Sequence edits to a nanobody directed at a TfoX N-terminal domain-containing protein

Target, a TfoX N-terminal domain-containing protein from a Bdellovibrionales bacterium: MEHFLEPLMDHPSYFSKRMFGGLAIYYEDLMVLVLTETPGDREWRGTKYNFDLWNGVLICTDRDRQPGLHENFKGLVSHPVLGKWLYLPMSDSEFESTFTQLVGAIGTNSPLIGIVPGARSKKRQTKGRKKKSGRAQRR

Starting nanobody (VHH), numbered sequentially along the chain: QVQLQESGGGLVQAGGSLRLSCAASGSIGSIKRSGWYRQAPGKQREFVAISSTTSIEYAGSVKGRFTISRDNAKNTVYLQMNSLEPEDTAVYYCNVIRSRRDYWGQGTQVTVSA

Predicted structure:
Amino acid sequence: MEHFLEPLMDHPSYFSKRMFGGLAIYYEDLMVLVLTETPGDREWRGTKYNFDLWNGVLICTDRDRQPGLHENFKGLVSHPVLGKWLYLPMSDSEFESTFTQLVGAIGTNSPLIGIVPGARSKKRQTKGRKKKSGRAQRR
Amino acid sequence: QVQLQESGGGLVQAGGSLRLSCAASGSIGSIKRSGWYRQAPGKQREFVAISSTTSIEYAGSVKGRFTISRDNAKNTVYLQMNSLEPEDTAVYYCNVIRSRRDYWGQGTQVTVSA
């Protein structure tokens, strides 16, 4: 599936790095995608899914931006394990078209895609330095 | 270190306008992305408007009413909010990404009365 990334590969800011379970893609100093190519696993914590959980494209984003991505791209799902990110399963009927569109959006520096690499797992601050309140389970 | 300070929030009647400002203290260098997010009571935080060097995205609920802009000489990001509705009531947060760092303001309250 790496050949879909060819439009980005000539840009000086493009690089990839092998991670456990996937290939992380970086563009403009942000981690934008993780490619996963391990078919067969469709279950998480007793729930079965109609797609492989680790055979497709993870879109690096956050919960705040997910609605914008759903408006712009069809076929994206919440990842059952990595819930902050969206996921395009390779089994999606429009996989190639949607992946090509995602790469195009990355190439034009879409602000809906990409996270700061290595950022600690802190909740985005609402006020003050720490977690709070209203309990949605945060922090 | 960079600190972000939001201002311009307040109470406004429906149909009115507000302009939010987010000033960065210190030298922030090249900003790669900047944006505004909001959180209403009891709701999940959502993006409102975000920009990169070449692209701007708005949440569907604010397109045509809100405009994000930036003044690089003043290190300030703006959100012009027109035709405000009660559903726009929220705490608005500024976000800036530069280099490999992600900065957030403390938020400013916007309240839109019917």
């Amino acid at each position: 599936m790496e050949h879909f990334l060819e439009p980005l590969m000539d840009h000086p800011s493009y690089f990839s790095k092998r991670m456990f379970g996937g290939l992380a893609i970086y563009y403009e100093d942000l981690m934008v995608l993780v490619l996963t190519e391990t078919p067969g696993d469709r279950e998480w914590r007793g729930t079965k899914y109609n797609f492989d959980l680790w055979n497709g494209v993870l879109i690096c984003t956050d919960r705040d931006r997910q609605p914008g991505l759903h408006e712009n791209f069809k076929g994206l799902v919440s990842h059952p394990v990595l819930g902050k990110w969206l996921y395009l399963p390779m089994s999606d009927s429009e996989f190639e078209s949607t992946f090509t569109q995602l790469v195009g959006a990355i190439g034009t520096n879409s602000p809906l895609i990409g996270i700061v690499p290595g950022a600690r797992s802190k909740k985005r601050q609402t006020k003050g330095r720490k977690k709070k309140s209203g309990r949605a389970q945060r922090r | 270190q960079v600190q972000l300070q939001e201002s311009g929030g307040g109470l406004v009647q429906a149909g009115g306008s507000l302009r939010l400002s987010c000033a960065a203290s210190g030298s922030i260098g090249s900003i790669k992305r900047s944006g505004w997010y909001r959180q209403a009571p009891g709701k999940q935080r959502e993006f409102v408007a975000i920009s990169s060097t070449t692209s701007i995205e708005y949440a569907g609920s604010v397109k045509g009413r809100f405009t994000i802009s930036r003044d690089n000489a003043k290190n300030t990001v703006y959100l012009q909010m027109n035709s405000l509705e009660p559903e726009d009531t929220a705490v608005y947060y500024c976000n800036v990404i530069r280099s490999r760092r992600d900065y957030w303001g403390q938020g400013t309250q916007v309240t839109v009365s019917a």

All structures and binding effects described here come from computation rather than measurement.

(1) The R100->L, D102->Y variant, edited twice in CDR3, is predicted to bind the target better than the starting nanobody. R100 forms a salt bridge with target D29, whereas L100 simply rests against it. D102 only grazes target V116, but Y102 hydrogen-bonds to the V116 backbone and lies against V116, A119, R120 and S121, as the binder repositions. An aromatic ring plausibly suits this partly nonpolar loop better than a short carboxylate, although the two edits are not separated here. This candidate becomes the parent sequence.

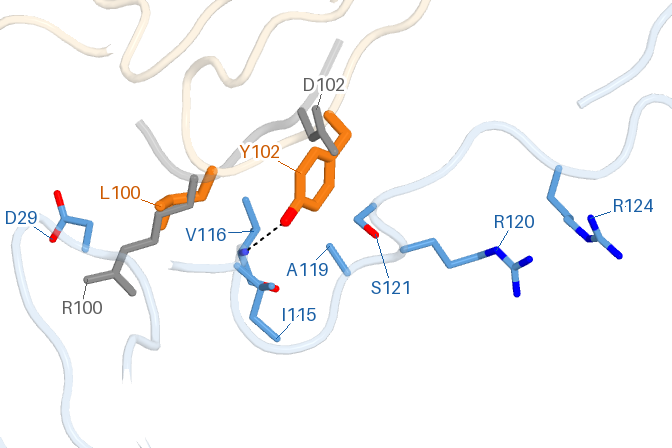
R100->L and D102->Y near target D29, V116 and A119 to S121, with old side chains in gray, new ones in orange and target residues in blue. In every panel, a dashed line is a polar contact in that particular model; the text follows the consensus of the predictions, so the two can differ.

(2) The CDR2 mutant T53->S is classified as affinity-neutral in the prediction. Serine keeps the hydroxyl of threonine and still hydrogen-bonds to target N109, so the missing methyl group appears to contribute little. Elsewhere, binder K32 loses a salt bridge with target E28 at no evident cost. The parent sequence retains T53.

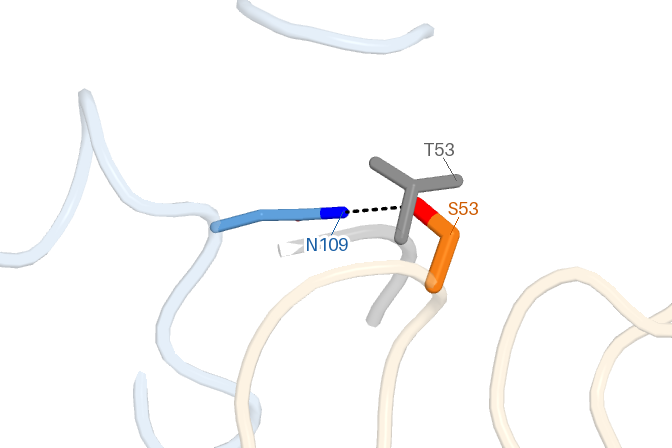
T53->S beside target N109.

(3) The computed outcome of S52->Q with T54->G, both in CDR2, is a more stable complex. Like the serine, Q52 hydrogen-bonds to the backbone of target N109, but the longer side chain lies against P111 instead of N109. G54 gives up a hydrogen bond to the target T108 backbone, while binder T53 gains a backbone hydrogen bond to N109. In CDR1, K32 loses its salt bridge with target D29 and comes against E28, and R33 leaves target L30 and exchanges the backbone of S110 for that of G114. Glutamine's reach and glycine's flexibility may together seat CDR2 better. Both edits enter the parent sequence.

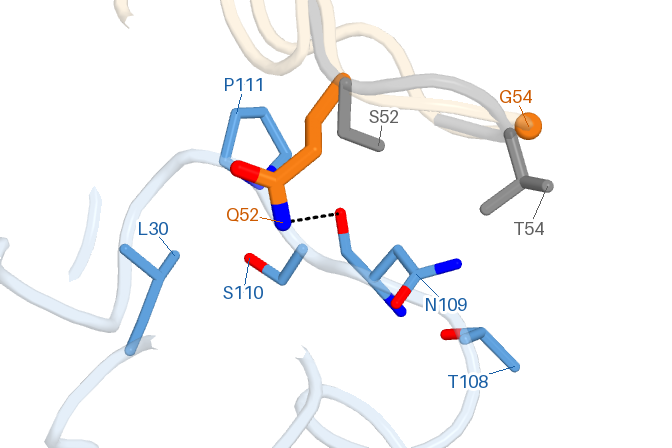
S52->Q and T54->G with target L30 and T108 to P111.

(4) Swapped into the parent sequence, the CDR3 edits I97->L and Y102->Q leave predicted binding about the same. L97 only brushes target L30 and V116, where I97 sits against V116, and Q102 holds none of the tyrosine's contacts. The binder shifts, and its Q52 gains a hydrogen bond to the target S110 backbone, while R33 loses one to I113 and T53 trades its bond to N109 for plain contact. The rearrangement may offset the losses, but the contacts do not clearly explain the tie. Neither edit is kept.

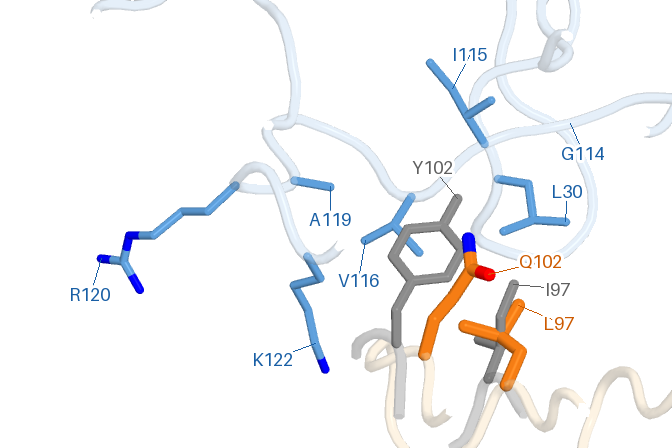
I97->L and Y102->Q with target L30, G114 to V116, A119, R120 and K122.

(5) With Y102->D in place, the binder is predicted to fall far short of the parent sequence. The restored aspartate forms a salt bridge with target R138 in an altered pose, but the hydrogen bond to the V116 backbone and the contacts with V116, A119 and S121 disappear. An ion pair with the target's basic tail seems a poor substitute. This single reversion suggests that the tyrosine contributes to the gain in candidate 1, and Y102 stays.

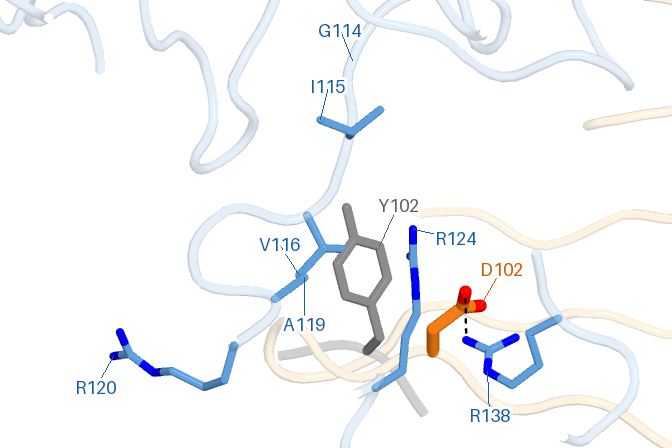
Y102->D with target G114 to V116, A119, R120, R124 and R138.

(6) If the binder undergoes I50->T and T53->V in CDR2, its complex is expected to form far less readily. No reliable binding arrangement emerges, so only the old contacts are known: I50 lies against target R65 and P111, and T53 makes a backbone hydrogen bond to N109. Threonine offers less nonpolar surface at 50, and valine removes the hydroxyl that both threonine and serine supply at 53. Either could be responsible, and both are discarded.

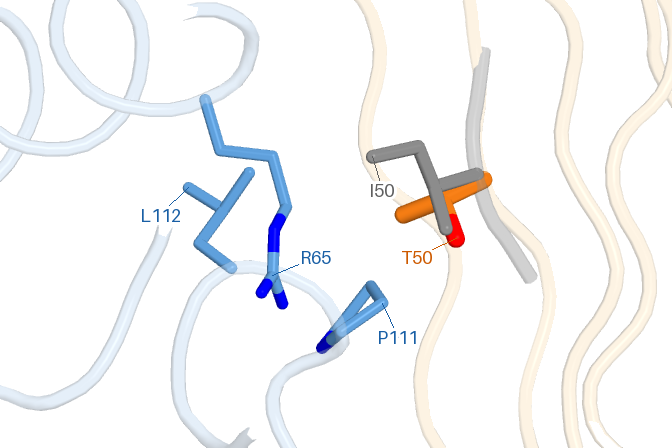
I50->T near target R65, P111 and L112, with the variant overlaid on the parent's pose.

(7) The L100->W, Y102->W variant is predicted to bind the target far worse and cannot be placed on it with confidence. In the parent sequence, L100 meets target D29 and Y102 covers V116, A119 and S121. Two bulky indoles may overcrowd CDR3, and the one at 102 also lacks the tyrosine hydroxyl, but their effects cannot be told apart. The parent sequence is unchanged.

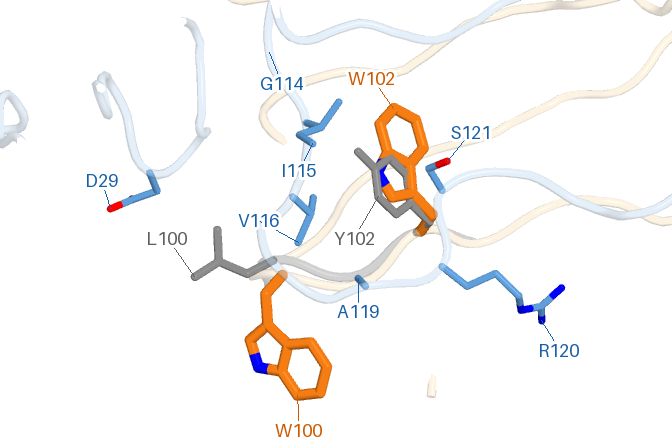
L100->W and Y102->W near target D29, G114 to V116 and A119 to S121, with the variant superposed on the parent's pose.

(8) For the mutant R33->K, L100->W, the predicted classification is strongly affinity-reducing, and no dependable complex is obtained. In CDR1 of the parent, R33 touches target P111 and hydrogen-bonds to the backbone of I113 and G114, despite the nearby positive charge of target R65. Lysine keeps the charge but lacks the broad guanidinium group that can span several carbonyls. However, W100 also occurs in candidate 7 and could account for both results. Neither edit is retained.

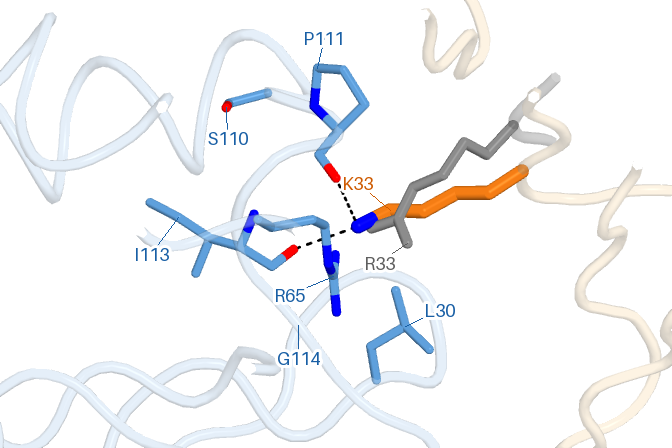
R33->K with target L30, R65, S110, P111, I113 and G114.

(9) The modelled outcome of I50->M with I56->S, both in CDR2, is a greatly destabilized complex whose geometry is uncertain. Parent I50 contacts target R65 and P111, while I56 only skims P111. Methionine is nonpolar but longer and more flexible, and serine removes a hydrophobic side chain that may support the loop. Together with candidate 6, this hints that position 50 prefers isoleucine's shape, though neither edit there stands alone. Both isoleucines remain.

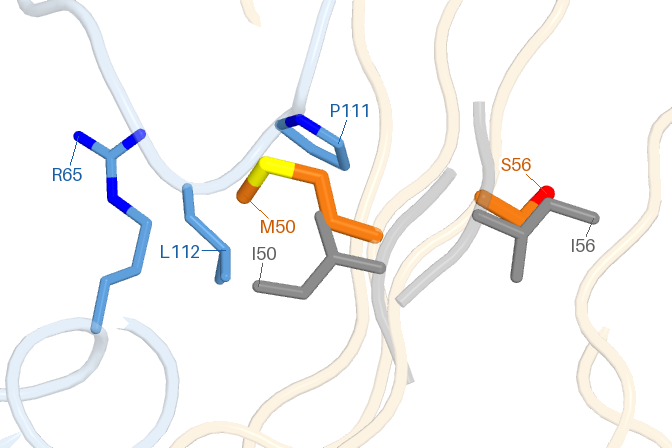
I50->M and I56->S near target R65, P111 and L112.

(10) Introduced into the parent sequence, Y102->S severely impairs predicted binding. Serine has a hydroxyl but appears too short to reach the target loop at V116, A119 and S121, and it makes no lasting contact. Binder R33 also loses its hydrogen bond to the target I113 backbone, and T53 its bond to N109. Short side chains thus fare poorly at 102, although lost contacts cannot be the whole explanation, since candidate 4 tolerates similar losses. Y102 is kept.

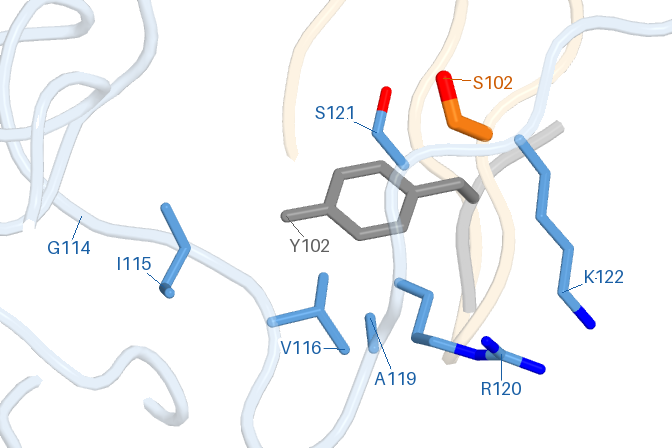
Y102->S with target G114 to V116 and A119 to K122.

(11) With L100->A and Y102->S in place, the binder appears in the prediction to underperform the parent sequence by a wide margin. It sits differently, with A100 away from target D29 and just reaching V116. S102 again finds no stable partner, and binder R33 loses its hydrogen bond to the target I113 backbone. Because Y102->S alone causes a large predicted drop, little can be concluded about alanine at 100. Both edits are dropped.

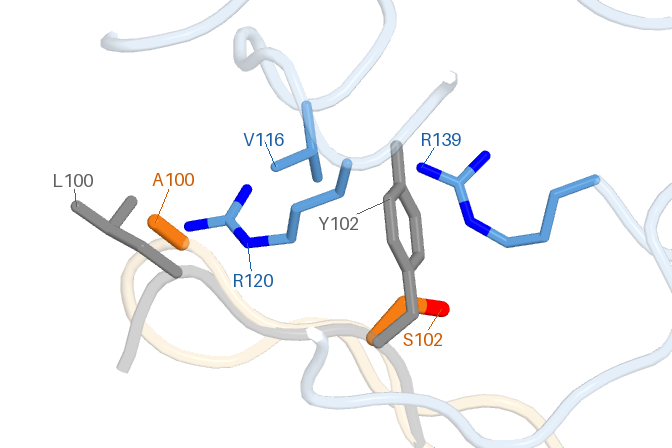
L100->A and Y102->S with target V116, R120 and R139, the parent binder being overlaid on the new pose.

(12) If the binder undergoes R98->I in CDR3, its complex is predicted to form more readily. Neither side chain touches the target consistently, so the effect seems indirect. The binder adjusts its position, with Q52 gaining a hydrogen bond to the target S110 backbone and K32 losing its salt bridge with target E28. A β-branched residue may steady CDR3, or removing a positive charge may ease the approach to a lysine- and arginine-rich part of the target; the contacts settle neither idea. I98 joins the parent sequence.

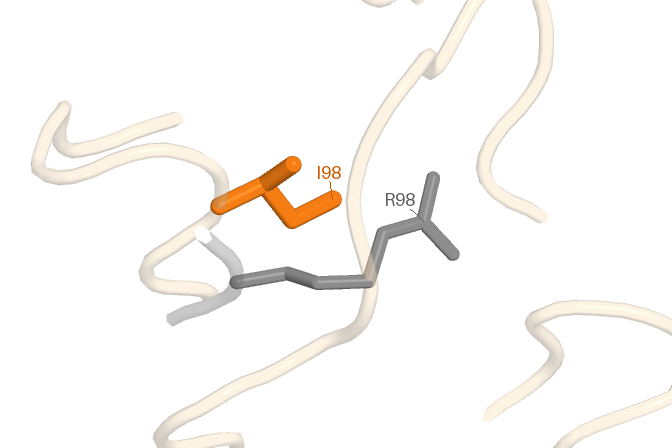
R98->I, with no target residue close enough to be drawn.

(13) The S55->F variant is expected to bind the target much worse. In CDR2, S55 lightly touches target T108, N109, S110 and P111. Phenylalanine presses against S110 and P111, but the binder moves and its Q52 loses the hydrogen bond to the S110 backbone. The ring probably needs more room than this site offers, so the added contact comes at the expense of the surrounding fit. S55 is retained.

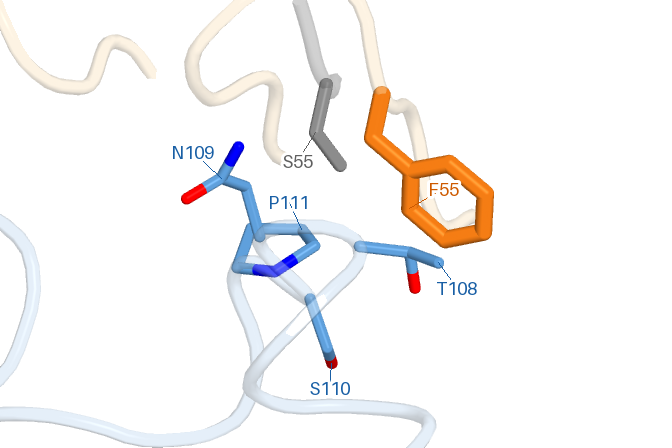
S55->F beside target T108 to P111.

(14) The CDR2 double mutant Q52->F, I56->V is classified as affinity-reducing by the calculation. F52 contacts target E28, L30, N109 and P111 but cannot reproduce glutamine's hydrogen bonds to the N109 and S110 backbone. V56, like I56, only grazes P111. In the displaced binder, K32 leaves target L30 and gains salt bridges with E28 and D29, while R33 and T53 lose hydrogen bonds to target I113 and N109, respectively. Backbone recognition may matter more than the new ion pairs, although V56 could contribute to the decline. Neither edit is adopted.

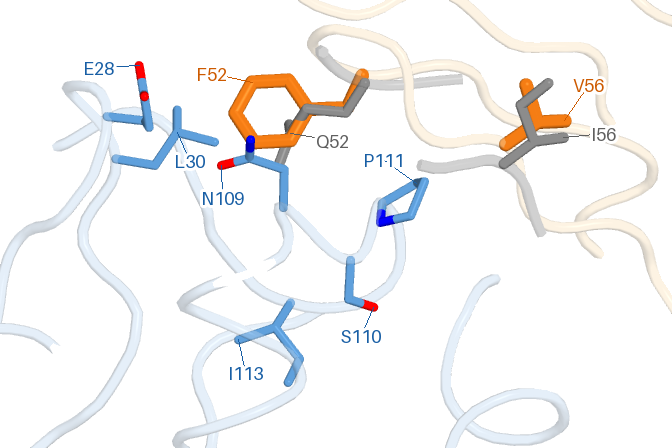
Q52->F and I56->V with target E28, L30, N109 to P111 and I113.

(15) The predicted outcome of S55->D is a sharply destabilized complex, for which no trustworthy arrangement is found. The parent's serine lies at the edge of target T108 to P111, an uncharged stretch where a carboxylate would probably face backbone carbonyls without a compensating charge. Taken with candidate 13, this suggests that position 55 needs a small, neutral side chain. The serine stays.

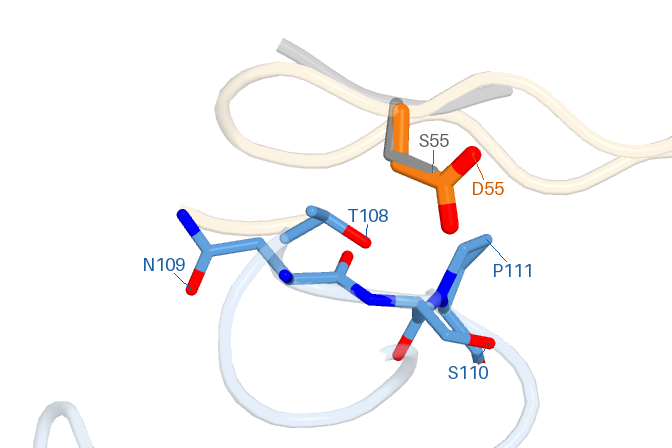
S55->D near target T108 to P111, with the variant placed on the parent's pose.

(16) Swapped into the parent sequence, E57->Y in CDR2 and N95->Q in CDR3 weaken predicted binding. E57 lies against target P111 and L112, whereas Y57 keeps L112, reaches the helix at G68 and N72, and hydrogen-bonds to E71 and N72. Position 95 has no persistent target contact in either form. As the binder moves, its S55 gains a hydrogen bond to the target T108 backbone, but framework R45 loses close packing with target D64, and F47 loses both its backbone hydrogen bond to D64 and its contact with L112. The tyrosine's gains may therefore cost the framework its grip, though an effect of Q95 is not excluded. Both edits are set aside.

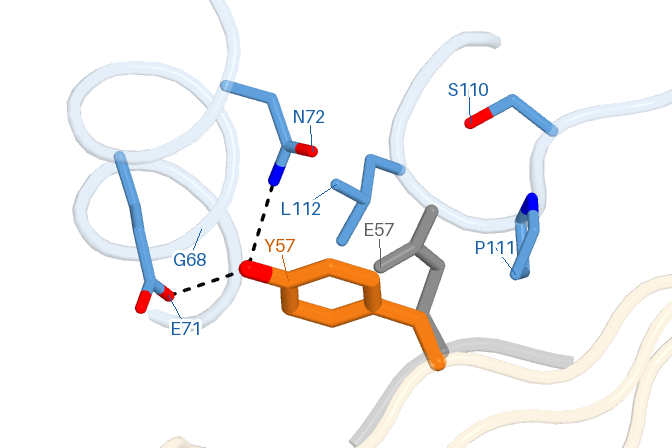
E57->Y with target G68, E71, N72 and S110 to L112.

(17) With R33->Y in CDR1 and Y103->S in CDR3, the binder is computed to perform far below the parent sequence, and its placement is unresolved. Tyrosine would remove the like-charge pairing with target R65, but is unlikely to replace arginine's hydrogen bonds to the I113 and G114 backbone. Y103 makes no regular target contact, yet may support CDR3. As in candidate 8, the result is consistent with a need for R33 without isolating it. The parent sequence stands.

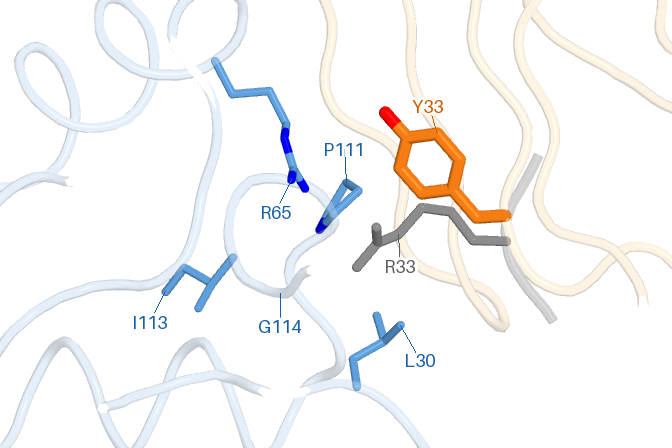
R33->Y with target L30, R65, P111, I113 and G114.

(18) If the binder undergoes E57->L, its complex is predicted to form much less readily. Leucine contacts target P111 and L112 just as glutamate does, while the binder shifts and its K32 regains a salt bridge with target E28. These contacts do not explain the size of the loss. Since the candidate carrying Y57 also declines, glutamate's charge or flexibility may matter even beside nonpolar partners. E57 is kept.

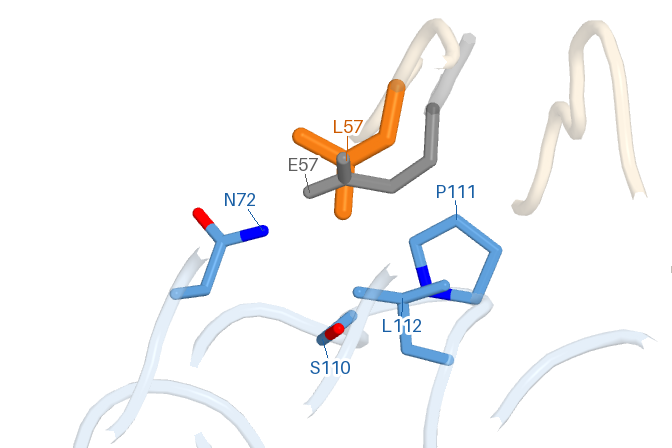
E57->L with target N72 and S110 to L112.

The best design overall is candidate 12, which carries S52->Q, T54->G, R98->I, R100->L and D102->Y. It has a confidently modelled interface and is predicted to bind far better than the starting nanobody.

Final sequence: QVQLQESGGGLVQAGGSLRLSCAASGSIGSIKRSGWYRQAPGKQREFVAISQTGSIEYAGSVKGRFTISRDNAKNTVYLQMNSLEPEDTAVYYCNVIISLRYYWGQGTQVTVSA

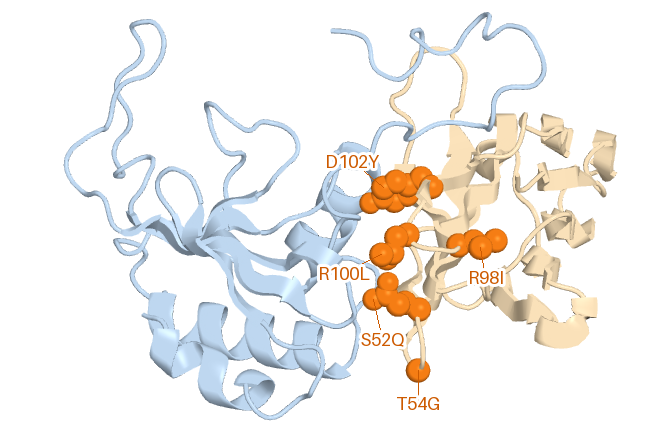
The whole final complex, with the target in pale blue, the binder in pale orange and side chains that differ from the start as orange spheres.

The predictions favor a binder that follows the target loop from N109 to A119, hydrogen-bonding to its backbone and covering its nonpolar side chains. Binder Q52 engages N109 and S110, T53 engages N109, and R33 spans I113 and G114. I50, Q52 and E57 surround target P111, while I97 and Y102 meet V116, with the tyrosine also bonding to its backbone and reaching A119. Framework Y37, R45 and F47 hold the target helix at D64 and G68, and K32 and Q106 touch target E28 and R124, respectively; none of these five is edited.

The favored side chains are tyrosine at 102, glutamate at 57, a small neutral residue at 55, threonine or serine at 53, and isoleucine rather than arginine at 98. Arginine at 33, isoleucine at 50, glutamine at 52 with glycine at 54, and leucine at 100 are supported only by paired edits. The predictions argue against aspartate or serine at 102, bulk or negative charge at 55, leucine at 57 and, less certainly, tryptophan at 100. New salt bridges and added aromatic contacts are poor guides to predicted affinity here, particularly when they come at the cost of existing hydrogen bonds to the target backbone.